Biochemist: We start with a 91-residue helical minibinder against carbon monoxide dehydrogenase subunit G from Pseudomonadota.

Target: MELSDEIRISAPKDVVYAALNNPEVLQKCIPGCEELIKHSDAELEAKVVLKVGPVKARFNGDVQLDTAGAPDQFSLTGKGNGGAAGHAKGGADVTLTADGDETILRYEAKAQIGGKLAQLGSRLIQSTAKKLAAKFFKSFADVMAEDGVA

Starting binder: SPLRRFRRKLIPVMEKTVKKLKDAYKNKPLTKEQREIVKFYIKVMKRWIRDYREDKEVDDNDVMFVIAFNIAYYLGDKELLDELQEIIRNN

Predicted complex (target, then binder):
């Protein structure tokens, strides 16, 4: 599964970067995220309930961040375990470019899906992942636009 | 329209999935939680079949995901899953 997109965010680059590294903001924006714990500057743990229509699957995930390119880029790698439903691993590369008082966010994400969820097929997995990514960035853009970072 | 034609192709797969889920609900050992979940999915899919026939607005990705998930997870029916995937691939 591979995704890429470009999103315009109504906030300065440094504000966007800080928000993308803020566990409270991320927990609000990640669809189905029930818990997001930052163990260090580079390590997060998440509990996420994947919800697609009435289907719910609980995943526990570990994420490693690489912020060597801050505030212009960061990368993440991670894995998720949903038990009988399946497992996932992958990562994303994010690039931020200033455009006046706004930010252009570009991302490229890749993931490998296993278990029962992999049986759904690559096209359906791709369309579902795209839908979840769109939900994240809509929530994120709303947070950045309304009253700033809550 | 291409979307209506796509939805019409899904209805037979949805009906087969409902029939097989009903069989599993009645004739296979399921946990109490699994029985409630399968019963709920049968109800949801029957509503979506009606919605498709009446040309009502439905989130097609949710429909496809739920059908595929039930076929793979609860039924383990490779042939029905392949039939679904063929419809998805061609639309």
């Amino acid at each position: 599964m591979e995704l890429s997109d470009e999103i315009r965010i109504s906030a300065p680059k440094d504000v966007v970067y800080a928000a993308l590294n803020n566990p409270e903001v991320l927990q609000k924006c990640i669809p189905g995220c029930e818990e997001l714990i930052k163990h260090s500057d580079a390590e997060l743990e998440a509990k996420v309930v994947l919800k697609v229509g009435p289907v719910k699957a609980r995943f526990n995930g570990d994420v490693q961040l690489d912020t060597a390119g801050a505030p212009d880029q960061f990368s993440l790698t991670g894995k998720g375990n949903g038990g009988a439903a399946g497992h996932a691993k992958g990562g994303a590369d994010v690039t931020l470019t200033a455009d006046g008082d706004e930010t252009i966010l570009r991302y490229e994400a890749k993931a490998q899906i296993g278990g029962k969820l992999a049986q759904l097929g690559s096209r359906l997995i791709q369309s579902t992942a795209k839908k979840l990514a769109a939900k994240f960035f809509k929530s994120f853009a709303d947070v950045m636009a309304e009253d700033g970072v809550a | 329209s291409p979307l209506r034609r796509f939805r019409r192709k899904l209805i037979p797969v949805m009906e087969k999935t409902v029939k097989k889920l009903k069989d599993a609900y009645k004739n296979k050992p399921l946990t109490k939680e699994q029985r409630e979940i399968v019963k709920f999915y049968i109800k949801v899919m029957k509503r979506w079949i009606r919605d498709y026939r009446e040309d009502k607005e439905v989130d097609d990705n949710d429909v496809m995901f739920v059908i595929a998930f039930n076929i793979a997870y609860y039924l383990g029916d490779k042939e029905l899953l392949d039939e679904l995937q063929e419809i998805i691939r061609n639309n």

How does it sit?

Structural biologist: All structures and binding effects here are computed estimates, not measurements. Binder helix 2 lies against target Pro54 and Val55. On helix 3, Phe65 meets a hydrophobic patch including target Val52 and Leu120, Asn61 hydrogen-bonds to target Ser127 and Thr128, and Asp62 joins nearby Asp59 in pairing with target Lys131. Helix 4 reaches target Arg123.

Biochemist: Is Ile88→Val with Asn91→Leu an improvement or a regression?

Structural biologist: A predicted regression. Ile88 originally rests against target Arg123 and makes a backbone hydrogen bond to it, while Asn91 only grazes it. The mutant cannot be placed reliably, so the cause is unclear.

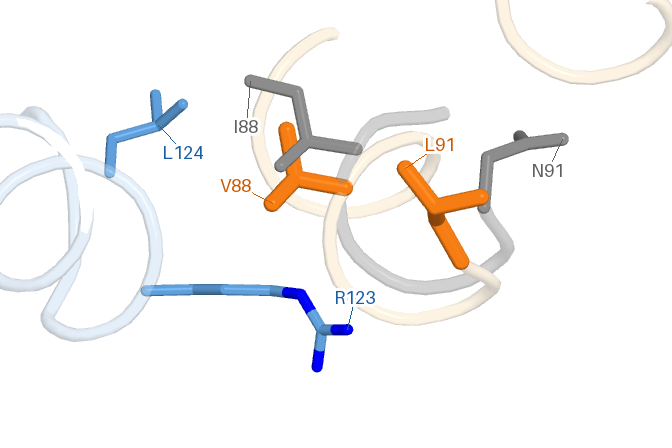
Ile88→Val and Asn91→Leu near target Arg123 and Leu124, with old side chains gray, new ones orange and target residues blue. Only one of the repeated predictions is pictured each time, with dashes for its possible hydrogen bonds; the discussion ignores those that don't recur across predictions.

Biochemist: Your verdict on Asn61→Asp?

Structural biologist: Detrimental, by prediction. Aspartate lacks the amide's hydrogen-bond donor and adds charge, which may upset the bonds to target Ser127 and Thr128. Without a trustworthy pose, that remains conjecture.

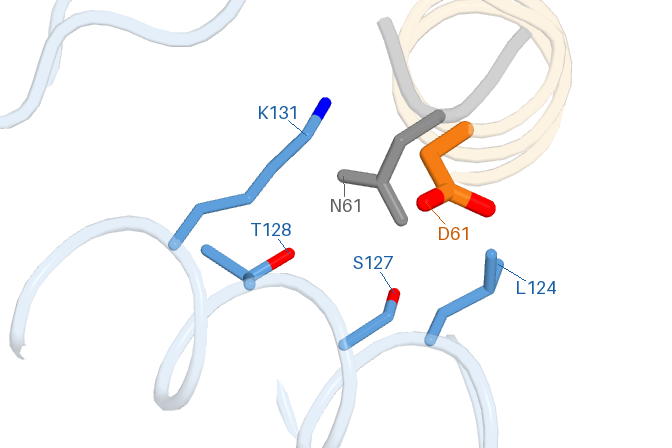
Asn61→Asp near target Ser127, Thr128 and Lys131.

Biochemist: Is Tyr41→Ser an upgrade or a downgrade?

Structural biologist: A large predicted upgrade, and the new running best. Tyrosine presses against target Pro54 and Val55, whereas serine just brushes Pro54. The ring may have crowded this edge, hindering the rest of the binder from settling.

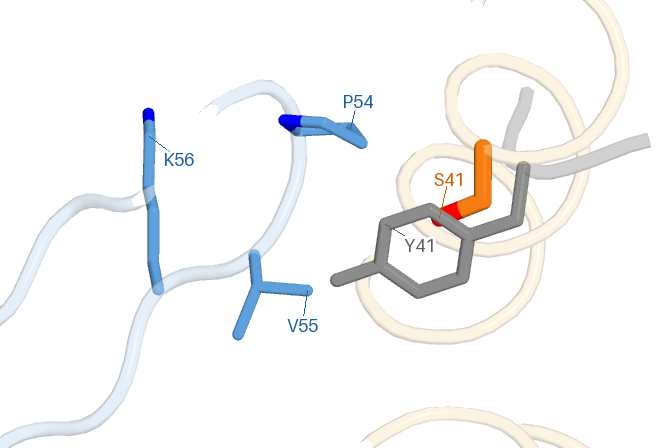
Tyr41→Ser beside target Pro54 and Val55.

Biochemist: Suppose I claim Glu33→Asp with Asn61→His beats the running best.

Structural biologist: I disagree; it is expected to bind worse. Position 33 loses a faint contact with target Arg58. Histidine keeps the hydrogen bonds to target Ser127 and Thr128 and adds packing, while binder Ala68 leaves target Leu120. These contacts don't clearly explain the decline.

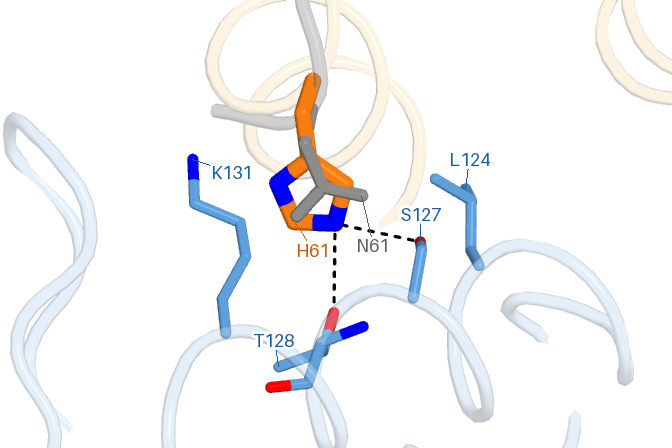
Asn61→His near target Ser127, Thr128 and Lys131.

Biochemist: Is the Ala72→Val mutant a stronger binder?

Structural biologist: Yes, stronger as modelled, so it carries forward. Alanine meets only target Gln119; valine also reaches Lys116 and Leu120. Its extra methyl groups probably fill spare room against that helix.

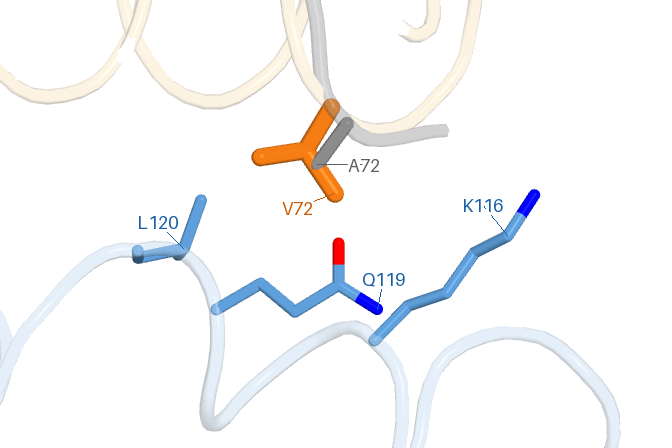
Ala72→Val against target Lys116, Gln119 and Leu120.

Biochemist: Does Phe40→Asp with Val44→Ser improve on the running best or regress?

Structural biologist: It improves predicted binding, and both mutations stay. Both old residues lean on target Pro54; Ser44 still does, but Asp40 hardly reaches it. Less crowding around the proline may help, though neither mutation is tested alone.

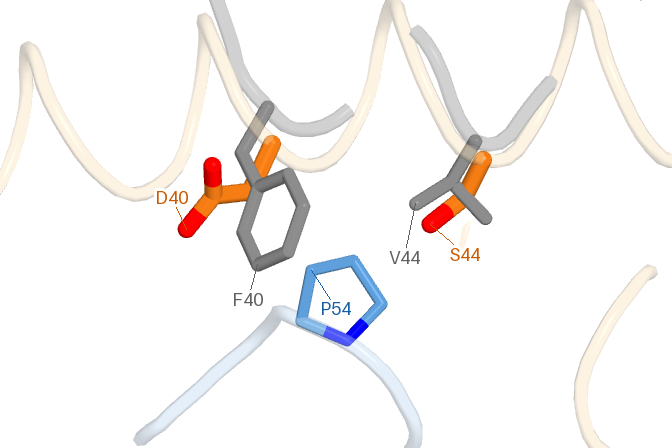
Val44→Ser and Phe40→Asp around target Pro54.

Biochemist: What is the verdict on Phe65→Glu?

Structural biologist: Severely detrimental in the prediction. The ring nestles among target Val52, Leu120 and Thr128, whereas glutamate offers only a hydrogen bond to Thr128. That probably cannot repay the lost packing and the cost of stripping water from a charge.

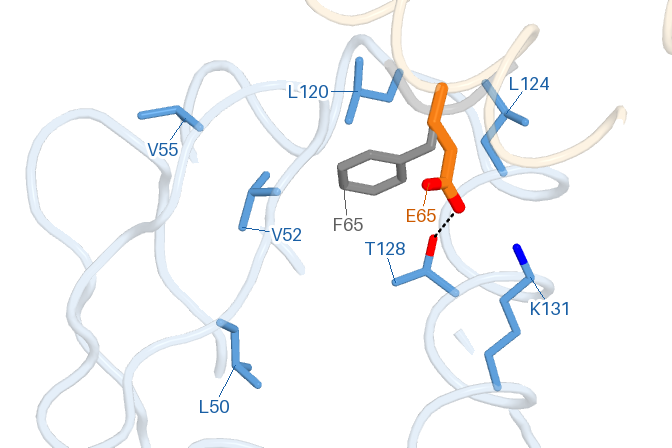
Phe65→Glu among target Val52, Leu120 and Thr128.

Biochemist: Ser41→Val, Asp62→Trp and Val66→Ala: upgrade or downgrade?

Structural biologist: A steep computed downgrade. Trp62 gains packing, including on target Leu50 and Leu132, but forfeits the Lys131 salt bridge. Ala66 loses valine's hold on target Pro54 and Val55, while Val41 presses on that proline. Any of the three could contribute.

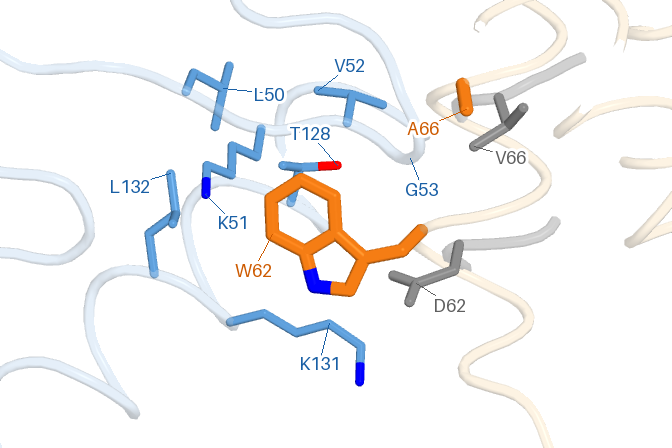
Asp62→Trp and Val66→Ala near target Leu50, Val52 and Lys131.

Biochemist: Leu81→Tyr makes a better binder: agree or disagree?

Structural biologist: Disagree; predicted binding is about equal, so leucine stays. Leucine skims target Gln119, and tyrosine hydrogen-bonds to its backbone, perhaps merely replacing a bond to water.

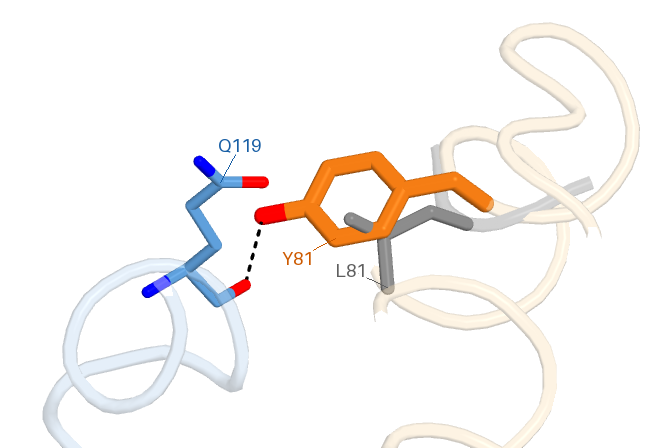
Leu81→Tyr beside target Gln119.

Biochemist: Do Leu81→Phe, Gln85→Glu and Ile88→Ser strengthen binding?

Structural biologist: No, the mutant is expected to bind about as well, and isn't kept. Phe81 gains packing against target Leu120, while binder position 85 loses its hydrogen bond to that residue's backbone. Ser88 retains the backbone bond to target Arg123. Gains and losses may cancel.

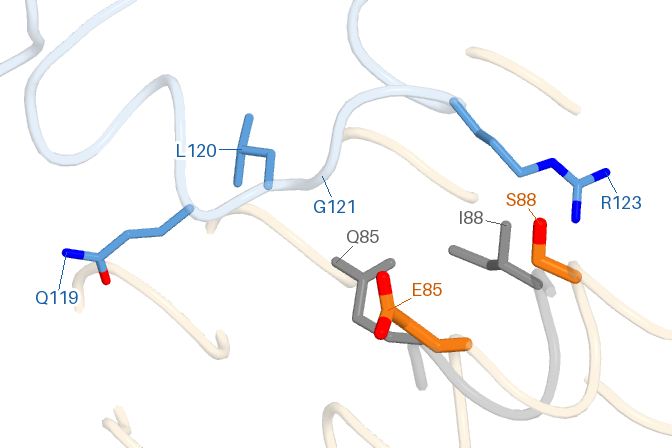
Ile88→Ser and Gln85→Glu near target Leu120, Gly121 and Arg123.

Biochemist: Is Ile88→Met an improvement or a regression?

Structural biologist: Neither; it is modelled on par, and isoleucine remains. Methionine keeps the backbone bond to target Arg123 and reaches Leu124, but binder Met64 loses that leucine, and binder Gln85 its bond to target Leu120. It looks like an even trade.

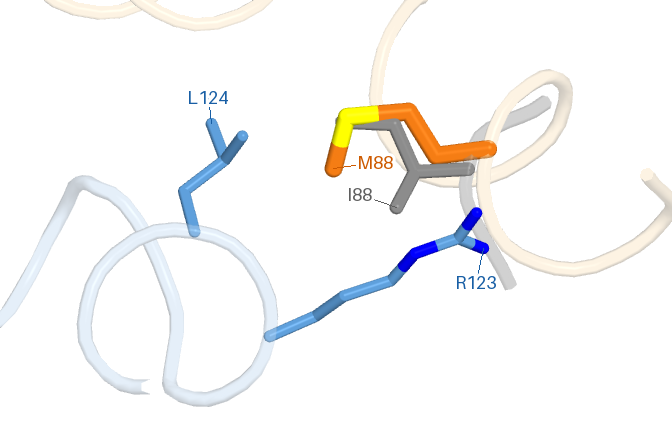
Ile88→Met beside target Arg123 and Leu124.

Biochemist: How do you judge Val66→Ile, Phe69→Leu and Arg89→Val?

Structural biologist: Highly detrimental, by prediction. Yet Ile66 still meets target Val52, Pro54 and Val55, Leu69 keeps target Val55, and Val89 gains a backbone bond to target Arg123. Binder Asn61 slips off target Lys131, but the contacts hardly explain so large a drop.

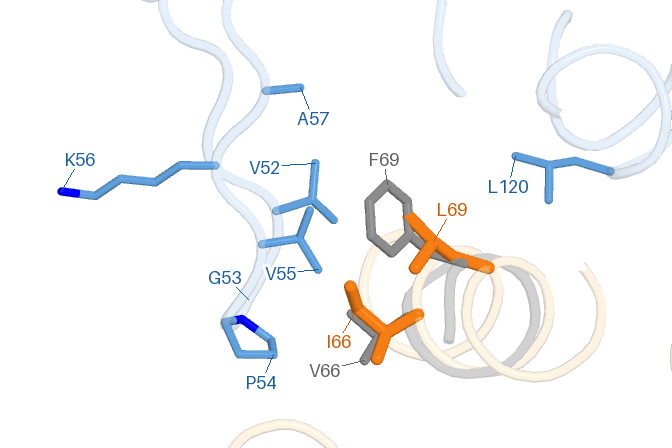
Val66→Ile and Phe69→Leu near target Val52, Pro54 and Val55.

Biochemist: Would Ile37→Gln be an upgrade or a downgrade?

Structural biologist: A predicted sideways move, leaving the running best unchanged. Glutamine preserves the contact with target Val55 and adds a hydrogen bond to the backbone of target Lys56, with no evident benefit.

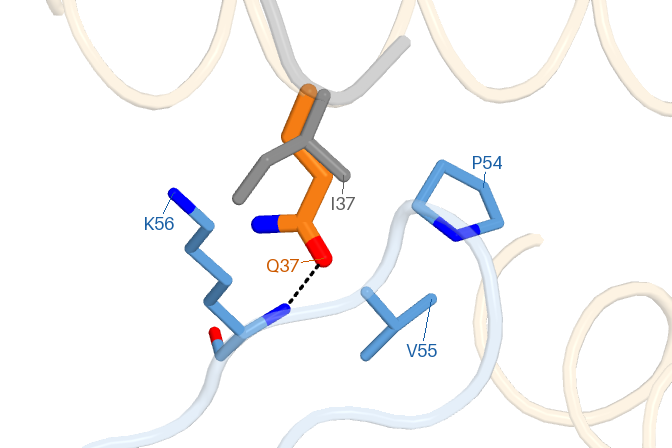
Ile37→Gln beside target Val55 and Lys56.

Biochemist: Say I claim Ser44→Phe, Tyr73→Met and Gln85→Leu together beat the running best.

Structural biologist: I agree; predicted binding is better, and all three carry forward. Phe44 extends contact from target Pro54 to Gly53. Met73 gives up tyrosine's hydrogen bonds to the target backbone but touches target Ala84 as well as Ala85 and Lys116. Binder Leu85 loses the bond to target Leu120. Better nonpolar fit may outweigh those bonds, though the credit can't be divided.

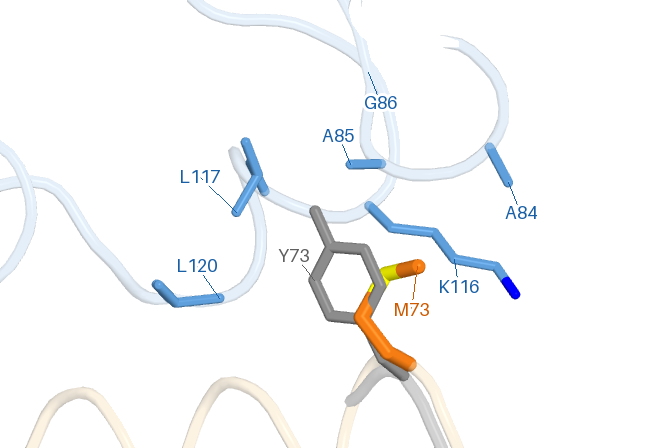
Tyr73→Met against target Ala84, Ala85 and Lys116.

Biochemist: Is the mutant with Phe44→Leu, Phe65→Ile and Ala68→Met stronger?

Structural biologist: No, far weaker as modelled. Ile65 keeps target Val52 but loses Leu120, Leu124 and Thr128, and Leu44 scarcely reaches target Gly53 and Pro54. Met68 settles on target Leu120, apparently too little to replace the rings.

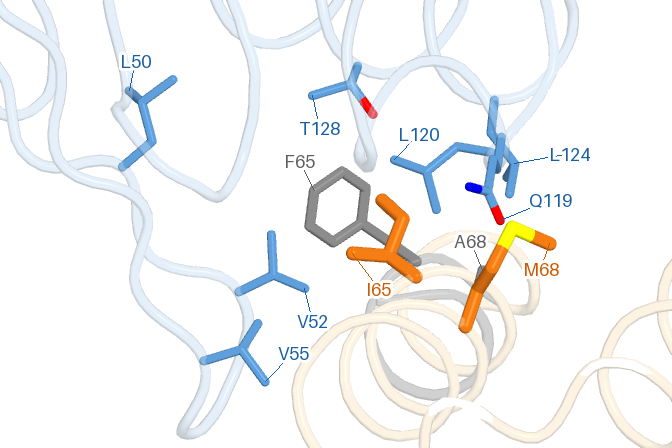
Phe65→Ile and Ala68→Met near target Val52, Leu120 and Leu124.

Biochemist: Asp62→Val with Met64→Arg: improvement or regression?

Structural biologist: A major predicted regression. Val62 still touches target Val52 but cannot pair with Lys131, and Arg64 largely lets go of target Leu124. Binder Asn61 also loses its hydrogen bonds, so damage to the polar cluster is a plausible cause.

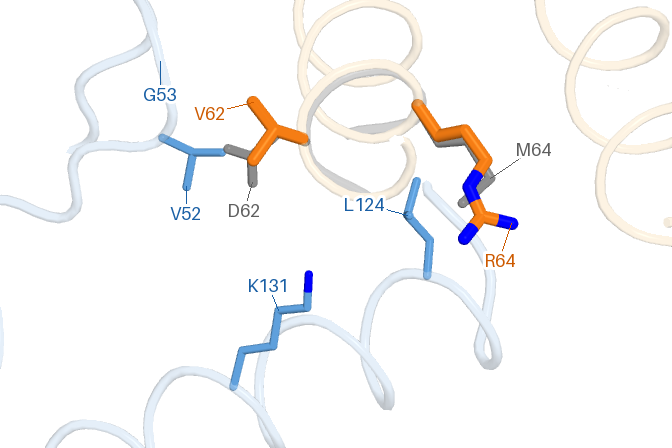
Asp62→Val and Met64→Arg near target Val52, Leu124 and Lys131.

Biochemist: Your verdict on Phe65→Gln, Met73→Ala and Leu81→Gln?

Structural biologist: Strongly detrimental, as computed. Gln65 trades the ring's packing for a hydrogen bond to the backbone of target Gly53. Ala73 retains only a trace of contact with target Ala84, and position 81 stays peripheral. The binder shifts and its Asp59 parts from target Lys131, suggesting that the lost hydrophobic groups help hold it in register.

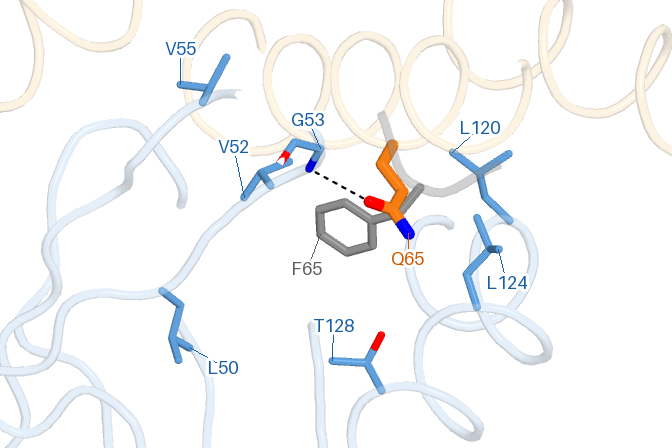
Phe65→Gln among target Val52, Gly53 and Leu120.

Biochemist: Is Ser41→Glu with Phe65→Asp an upgrade or a downgrade?

Structural biologist: A large predicted downgrade, with no dependable pose. Ser41 only skirts target Pro54 and Val55, whereas Phe65 spans the hydrophobic patch. A charge there probably hurts as it does in Phe65→Glu, though Glu41 may contribute.

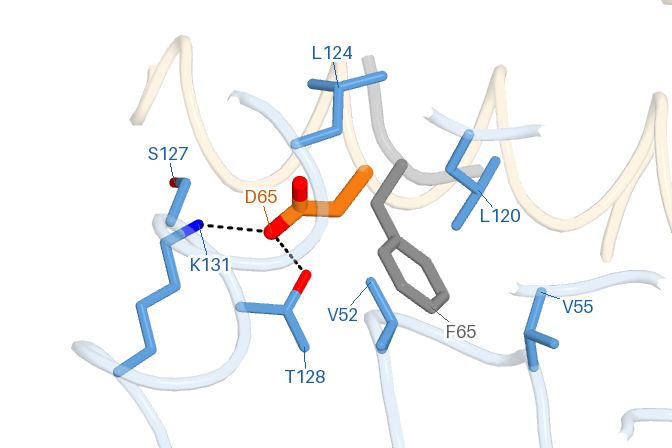
Phe65→Asp among target Val52, Leu120 and Leu124.

Biochemist: Which design ranks best overall?

Structural biologist: The one carrying Phe40→Asp, Tyr41→Ser, Val44→Phe, Ala72→Val, Tyr73→Met and Gln85→Leu. It is predicted to bind far better than the start, with a confidently modelled interface.

Its sequence: SPLRRFRRKLIPVMEKTVKKLKDAYKNKPLTKEQREIVKDSIKFMKRWIRDYREDKEVDDNDVMFVIAFNIVMYLGDKELLDELLEIIRNN

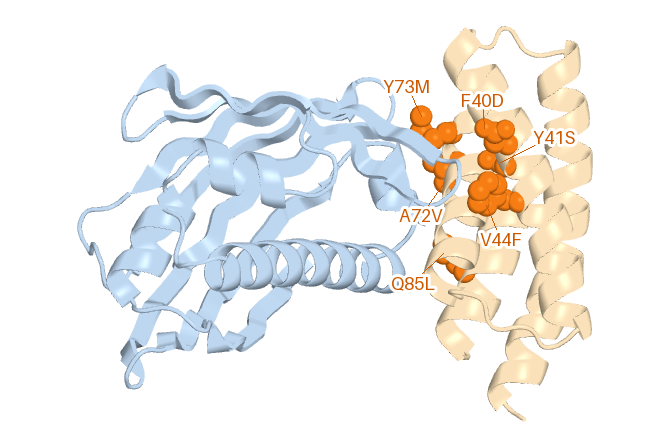
The final complex, with the target pale blue, the binder pale orange and side chains that differ from the start as orange spheres.

Biochemist: So what does this target want from a binder?

Structural biologist: The predictions favor a hydrophobic face on helix 3, centered on Phe65 bridging target Val52, Leu120, Leu124 and Thr128. Every mutant replacing that ring fares far worse, although only glutamate is tested alone. Binder Val66 and Phe69 cover target Val55, Val72 fits against the target helix, and Met73 meets target Ala84 and Ala85.

Alongside, they favor a neutral amide at binder position 61 for target Ser127 and Thr128, and acidic residues at 59 and 62 for target Lys131. Near target Pro54, binder position 41 does best small, while 44 accommodates a ring. Binder positions 37, 81 and 88 tolerate some variation, and extra hydrogen bonds at 37 and 81 bring no predicted gain. The changes to avoid, on these predictions, are bulk at 41, charge or loss of the ring at 65, and sacrificing the polar cluster for more packing.